# Mutating a minibinder against a Marinobacter protein-tyrosine-phosphatase

Our target is a protein-tyrosine-phosphatase from Marinobacter.

Target sequence: MFREFIQNNYGSRKGLLYYQFDGLLQKLGLYRQRLPSDIGRVVFVCHGNICRSALAEAIFKQHCDLDATSLGLDTTSGKPANPRLMKVAKKKANIDLSAHRTTSLKDYECRPTDLFVCMEIRHIRKLRKLGYTNPCVLLGSFGDSRLWRINDPYSANDLFMERTVDNIIYHSTKLAENFKR

Starting binder: MNPIEDMIREYLASGGSEKDIADLIKFMKKLEDGEVSFKDLQKNGLKSDDPLIRKMAKLFKTHPAFRKVADFLNA

Structure prediction before any mutation:
Amino acid sequence: MFREFIQNNYGSRKGLLYYQFDGLLQKLGLYRQRLPSDIGRVVFVCHGNICRSALAEAIFKQHCDLDATSLGLDTTSGKPANPRLMKVAKKKANIDLSAHRTTSLKDYECRPTDLFVCMEIRHIRKLRKLGYTNPCVLLGSFGDSRLWRINDPYSANDLFMERTVDNIIYHSTKLAENFKR
Amino acid sequence: MNPIEDMIREYLASGGSEKDIADLIKFMKKLEDGEVSFKDLQKNGLKSDDPLIRKMAKLFKTHPAFRKVADFLNA
Repeated sequence: MFREFIQNNYGSRKGLLYYQFDGLLQKLGLYRQRLPSDIGRVVFVCHGNICRSALAEAIFKQHCDLDATSLGLDTTSGKPANPRLMKVAKKKANIDLSAHRTTSLKDYECRPTDLFVCMEIRHIRKLRKLGYTNPCVLLGSFGDSRLWRINDPYSANDLFMERTVDNIIYHSTKLAENFKR
Repeated sequence: MNPIEDMIREYLASGGSEKDIADLIKFMKKLEDGEVSFKDLQKNGLKSDDPLIRKMAKLFKTHPAFRKVADFLNA
């Protein structure tokens, strides 16, 4: 019962812990962000580029003509999107991710006007440690949300995968509204 | 339920220092970034060359507020 609640809402026990940790950082003002005025491309970032950033890129491109791509912080290039995620995305939003291929940091060519759109504060820390100085924002901050982190659905149950797809559709759409015109 | 905020509140109420909370935040970043593991903290942390790791190992082993979170993570 309590274990299922955690799995359904946070993906895992570690997911709950780190979701609350990101919330603490936000509450203490230790991570602040501002959407910059000069953005040439949006770069969606997650761990593997097979779930969260793959879907966010596809949804954003549906709603905005601004250039967009995605990458994974710990992946190799050329892998397909996660099959479970692909099925849910097709069912919920008629999104076909069959053409998606992962991009590693090794194969990513950073542009001065790139905006990184991350899922977790940890992704921002990793980019900073690697020397990237481009602006970073959290996808979950666009639209109505008290806590901005979007946990990894890769190893989570089907209900959490579905909720994560819903959240990414919502927040990616809200992000895109900042660039419509 | 917010186990981190509950731990912090209970620790401070017991007379714990805010510096230890700042150190907890530093430790949590290291844990999430894969620079340490909670299993290794529990096995070897008291003998670590890093004074932050030694402090966290002691707190997670001995302080009631920290032990509740350790038990949660070990379940």

Every structure and binding outcome here is computed, not measured in a laboratory.

## 1. E32->L

We begin in binder helix 2, where E32 touches target Y18 and forms salt bridges with R122, R125 and R149, despite acidic D22 and E120 nearby. On this prediction, E32->L would weaken binding. Leucine touches Y18 and R125 but cannot pair with charges, so this patch probably prefers a polar partner. We keep the starting design as the parent sequence.

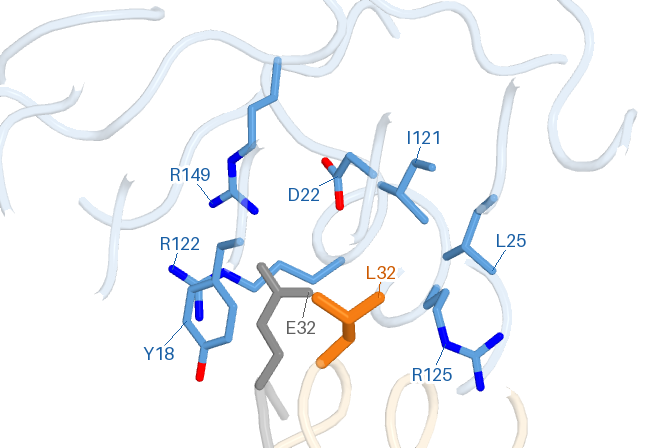
E32->L near target Y18, R122, R125 and R149, with the old side chain gray, the new one orange and target residues blue. Each close-up shows one of several predicted models, with close polar atoms joined by dashes; the text goes by what most predictions agree on, which may be fewer bonds.

## 2. L31->N/E32->V/F72->R

Binder L31 joins E32 against target Y18, while F72, in helix 5, rests on target I6, R13 and L16. With these mutations, predicted affinity falls sharply. No reliable pose emerges, perhaps because both nonpolar contacts and salt bridges are sacrificed.

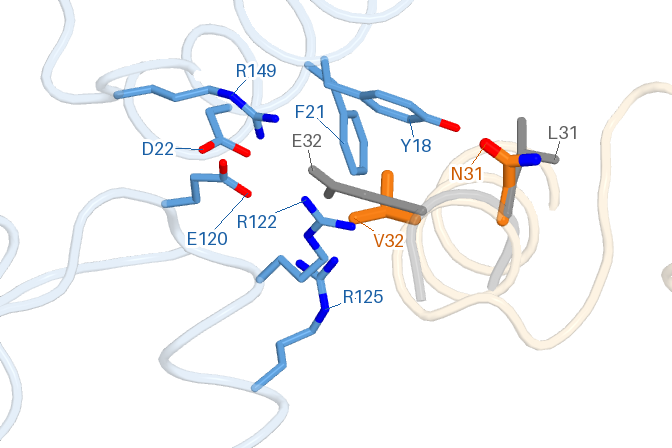
L31->N/E32->V, overlaid on the parent's pose, near target Y18, R122 and R125.

## 3. D33->Y

Binder D33 pairs with target R125 and K129. Versus the parent sequence, this variant is predicted to be a much weaker binder. Its placement is uncertain, but swapping a small acid for a bulky, neutral ring probably suits these basic neighbours poorly.

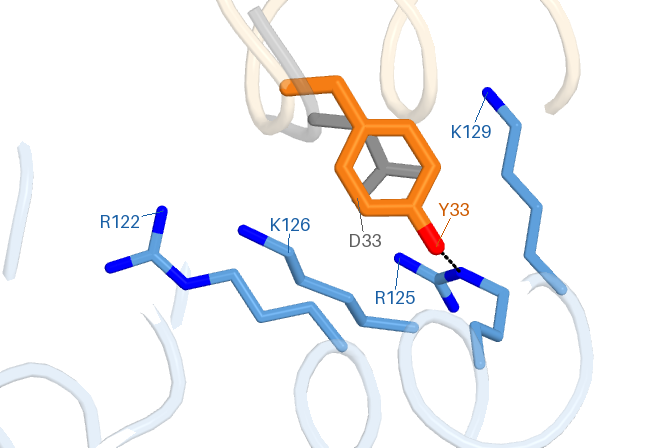
D33->Y near target R125 and K129.

## 4. I4->F

Over in helix 1, binder I4 lies against target L17, Q20 and F21. In the modelled complex, I4->F enhances affinity. Phenylalanine keeps those contacts and reaches L24, likely covering more of this greasy surface. This becomes the parent sequence.

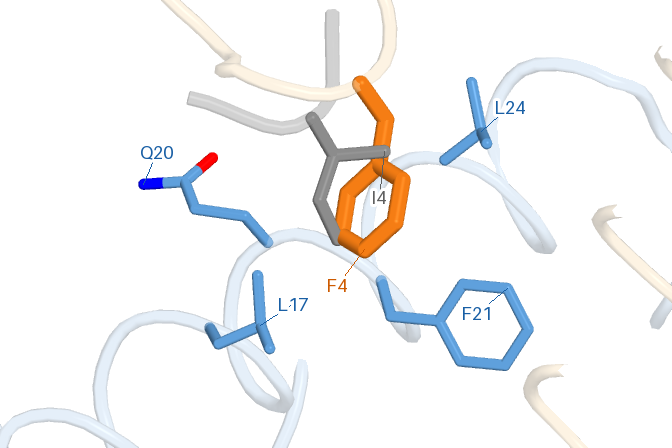
I4->F among target L17, Q20, F21 and L24.

## 5. I25->V/V69->A/D71->E

Binder I25 meets target F21 and L30, while V69 and D71 only graze L17 and R13, respectively. Against the parent sequence, this variant loses heavily on predicted affinity. Valine keeps F21 but not L30, alanine makes no lasting contact, and glutamate stays marginal. Trimming nonpolar side chains may be the cost, so we keep the parent.

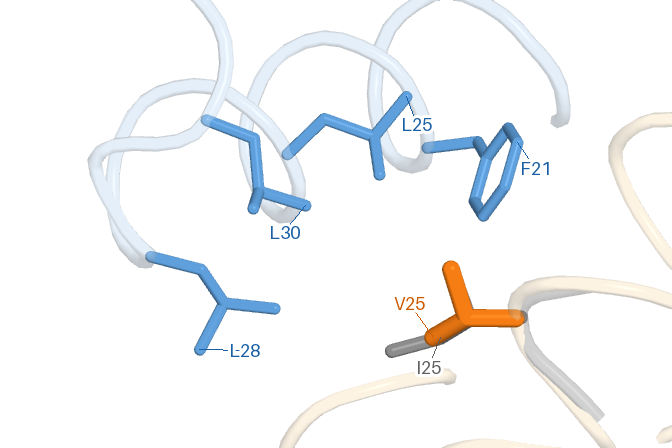
I25->V near target F21 and L30.

## 6. K29->L/L31->W/D33->E

Binder K29 lies along target F21, L25 and R125, L31 brushes Y18, and D33 pairs with R125 and K129. With these mutations, the target is expected to find the binder a far looser partner. Leucine keeps lysine's contacts and tryptophan engages L17 and Y18, but glutamate pairs only with R125. Binder F4 and I8 also lose target L24, suggesting that the new bulk shifts the fit.

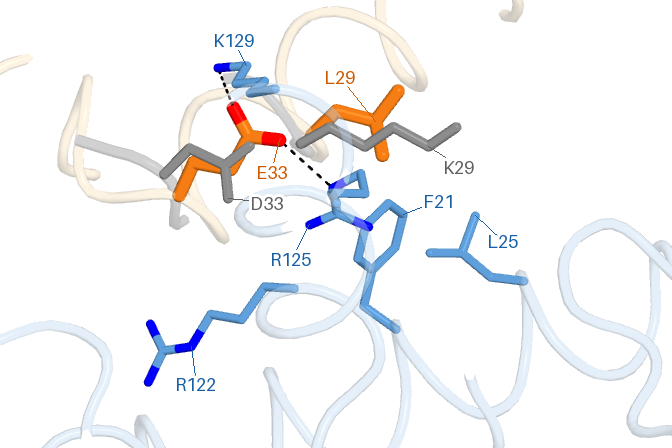
K29->L/D33->E near target F21, R125 and K129.

## 7. P3->S/F4->Y/A75->D

Binder P3 touches target Q20, F4 covers L17, Q20, F21 and L24, and terminal A75 meets R13. On this prediction, the mutations would weaken binding. Yet serine hydrogen-bonds to Q20, tyrosine keeps the ring's contacts, and aspartate pairs with R13. Binder N2 loses a hydrogen bond to Q20, but the contacts offer no clear explanation.

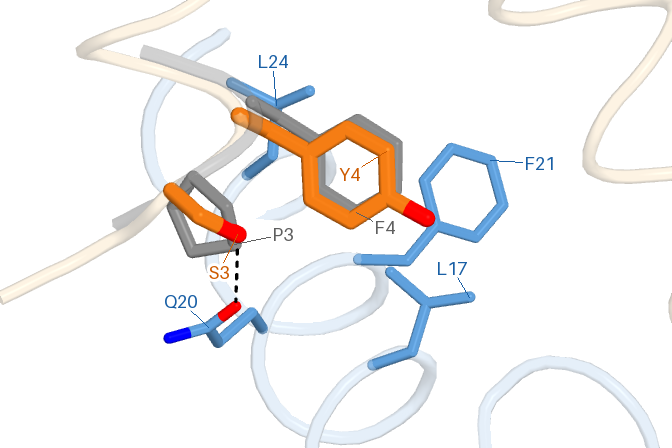
P3->S/F4->Y near target L17, Q20, F21 and L24.

## 8. M28->K/E32->Y/F72->K

Binder M28 sits against target Y18 and F21, E32 faces the arginine cluster, and F72 touches R13, L16 and L17. With these mutations introduced, computed affinity drops steeply. The binder finds no dependable pose. Plausibly, the lysines put charge on nonpolar surfaces while tyrosine forfeits the salt bridges.

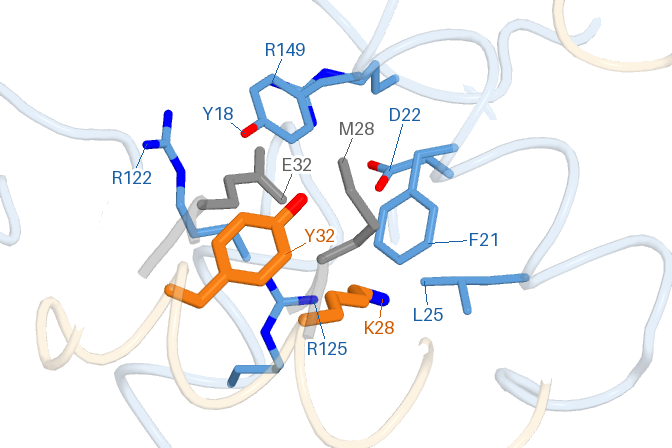
M28->K/E32->Y, overlaid on the parent's pose, near target Y18, F21 and R122.

## 9. K29->F/E32->L/E35->W

Binder K29 touches target F21, L25 and R125, E32 pairs with the arginines, and loop residue E35 pairs with K129. Versus the parent sequence, this variant is expected to bind far more weakly. Phenylalanine adds target I121 and leucine meets Y18 and F21, but tryptophan only skims K129. The extra nonpolar contact apparently cannot replace the lost charge pairs.

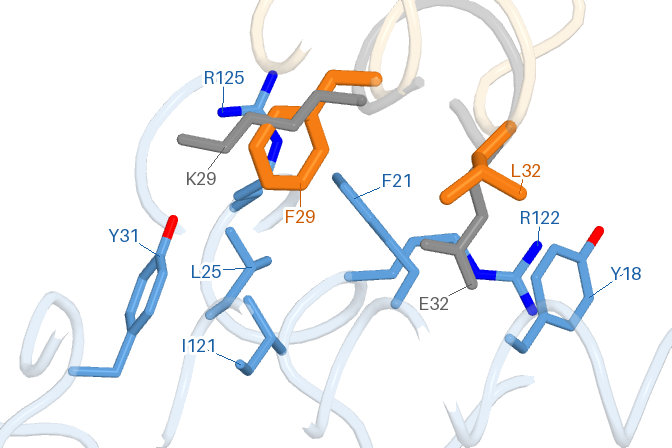
K29->F/E32->L near target Y18, F21, I121 and R125.

## 10. F4->W/E32->A/E35->Q

Here binder F4 covers the target patch from L17 to L24, while E32 and E35 pair with the arginines and K129. For the modelled complex, this variant greatly reduces affinity. No trustworthy pose appears. Alanine removes the polar group at 32, but we cannot separate that from the larger ring or the neutralized E35.

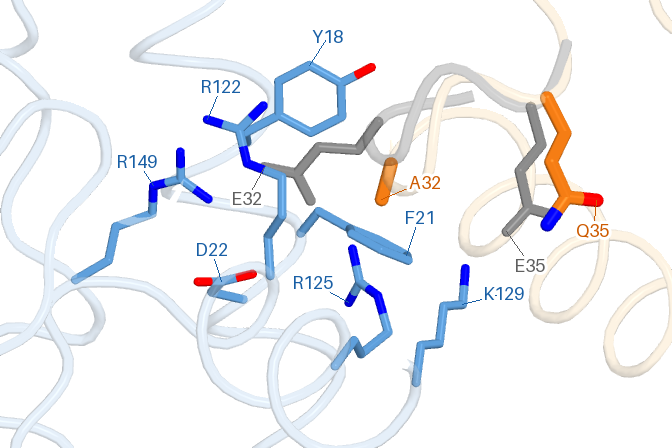
E32->A/E35->Q, overlaid on the parent's pose, near target R122, R125 and K129.

## 11. M1->F/P3->L/F4->I

Binder M1 has no lasting target contact, P3 touches target Q20, and F4 meets L17, Q20, F21 and L24. Against the parent sequence, this variant wins on predicted affinity. Binder F1 now touches target F2, and both F1 and L3 make backbone hydrogen bonds with Q20. The restored isoleucine contacts L17, Q20 and L24. A better seated N-terminus may be responsible, and we carry all three mutations forward.

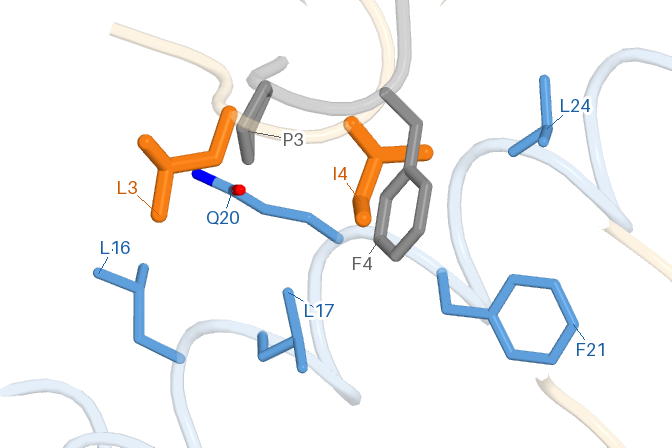
P3->L/F4->I near target L17, Q20 and L24.

## 12. F1->I/I25->Y/M28->V

Binder F1 engages target F2 and Q20, I25 touches F21 and L24, and M28 spans L17 and F21. With these mutations, the target is predicted to find a much looser partner. I1 loses F2, Y25 keeps its neighbours, and V28 trades L17 for Y18. Binder I4 and I8 lose target L24 too, so the nonpolar fit probably suffers.

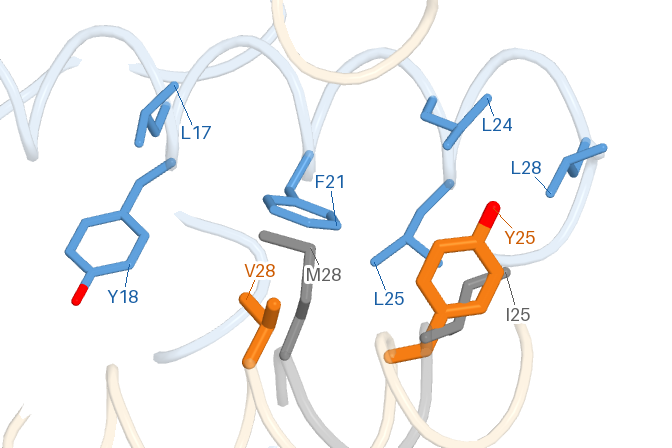
I25->Y/M28->V near target L17, Y18, F21 and L24.

## 13. K29->R/D33->P/E35->D

Binder K29 touches target F21 and R125, D33 pairs with R125 and K129, and E35 with K129. On this prediction, the mutations would make binding much weaker. Arginine reaches target L25 and L30 but sits near the like charge of R125. Proline merely brushes R122, and the shorter aspartate loses K129. Poorer charge matching is a likely cause, and proline may also strain the helix.

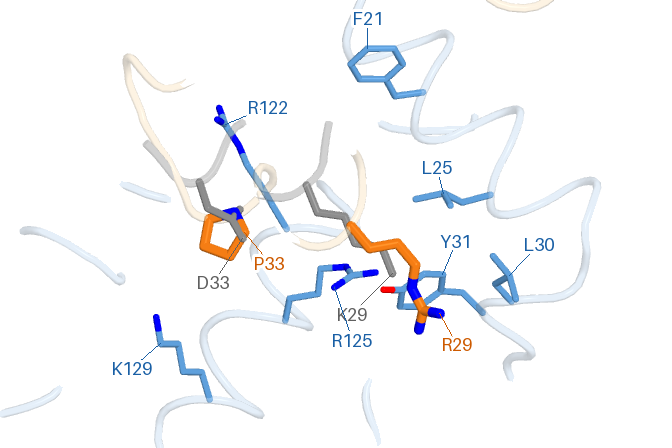
K29->R/D33->P near target R122, R125 and K129.

## 14. K29->T/E32->Q/K39->E

Again binder K29 touches target F21 and R125, and E32 sits among the arginines, close to acidic D22 and E120. K39, in helix 3, makes no lasting contact. With these mutations introduced, predicted affinity rises. Glutamine hydrogen-bonds to both D22 and R125 and touches Y18, F21 and R122. Threonine keeps R125, and E39 stays off the interface. A neutral amide may suit this mixed-charge patch, and removing lysine may ease repulsion, though neither is tested alone. This becomes the parent sequence.

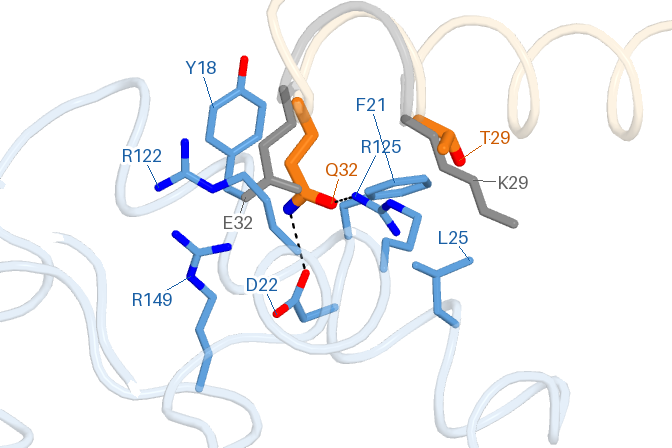
K29->T/E32->Q near target Y18, F21, D22 and R125.

## 15. D33->A/V69->E/F72->Y

Binder D33 pairs with target R125, V69 grazes L17, and F72 rests on I6, R13 and L16. Versus the parent sequence, this variant is predicted to bind far less tightly. Alanine loses contact, glutamate stays peripheral, and tyrosine gains target F2 but gives up L16 and a backbone hydrogen bond with R13. The missing salt bridge probably contributes, as with D33->Y.

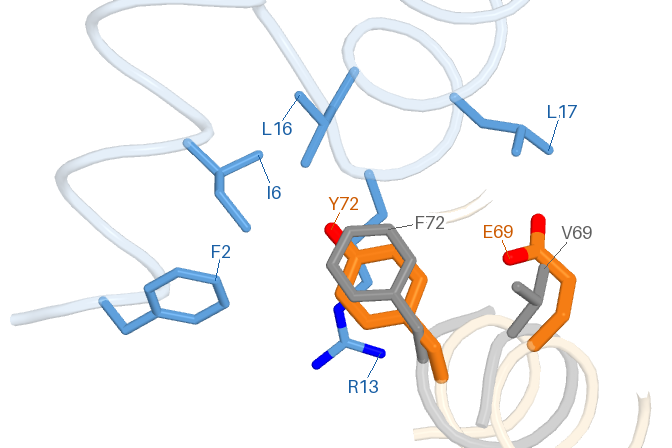
V69->E/F72->Y near target F2, I6, R13, L16 and L17.

## 16. I4->S/L31->Q/F72->W

Binder I4 touches target L17, Q20 and F21, L31 meets Y18, and F72 rests on I6, R13 and L16. In the modelled complex, this variant strongly reduces affinity. Glutamine hydrogen-bonds to Y18 and tryptophan adds target F2, which binder F1 loses. Serine only brushes L24, so the lost nonpolar cover at position 4 is a plausible cause.

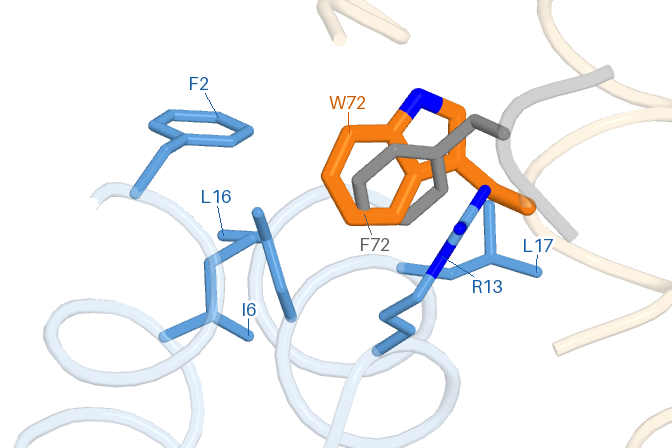
F72->W near target F2, I6, R13 and L16.

## What the predictions favor

Our best design is variant 14, carrying M1->F/P3->L/K29->T/E32->Q/K39->E, with I4 restored. It has a confidently modelled interface and is predicted to bind far better than the start.

Final sequence: FNLIEDMIREYLASGGSEKDIADLIKFMTKLQDGEVSFEDLQKNGLKSDDPLIRKMAKLFKTHPAFRKVADFLNA

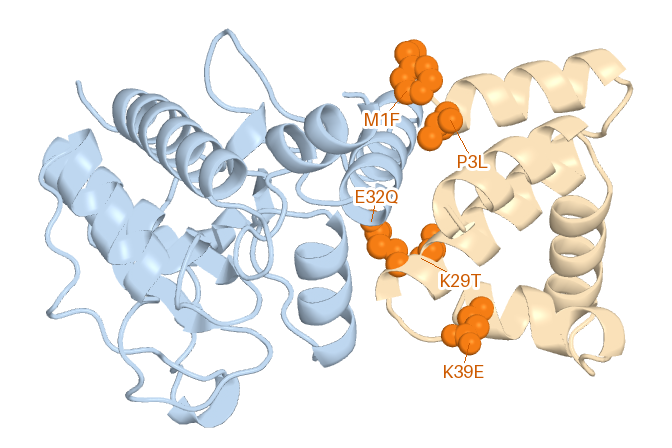
The final complex, with the target pale blue, the binder pale orange and side chains that differ from the start as orange spheres.

So what does this target want? Its surface around L17, Y18, F21 and L24 favors nonpolar partners: isoleucine or phenylalanine at binder position 4, along with I25, M28 and L31. Binder F72 covers target I6, R13 and L16, and the favored N-terminus sets F1 against target F2, with the L3 backbone hydrogen-bonded to Q20.

Around target R122, R125 and K129, the predictions favor polar partners: acids at binder positions 33 and 35, glutamate or glutamine at 32, and, alongside that glutamine, threonine at 29. Most of these preferences are inferred from combined mutations. The predictions suggest avoiding nonpolar or aromatic residues at 32 and 33, positive charge at 28 and 72, and a small polar residue at 4.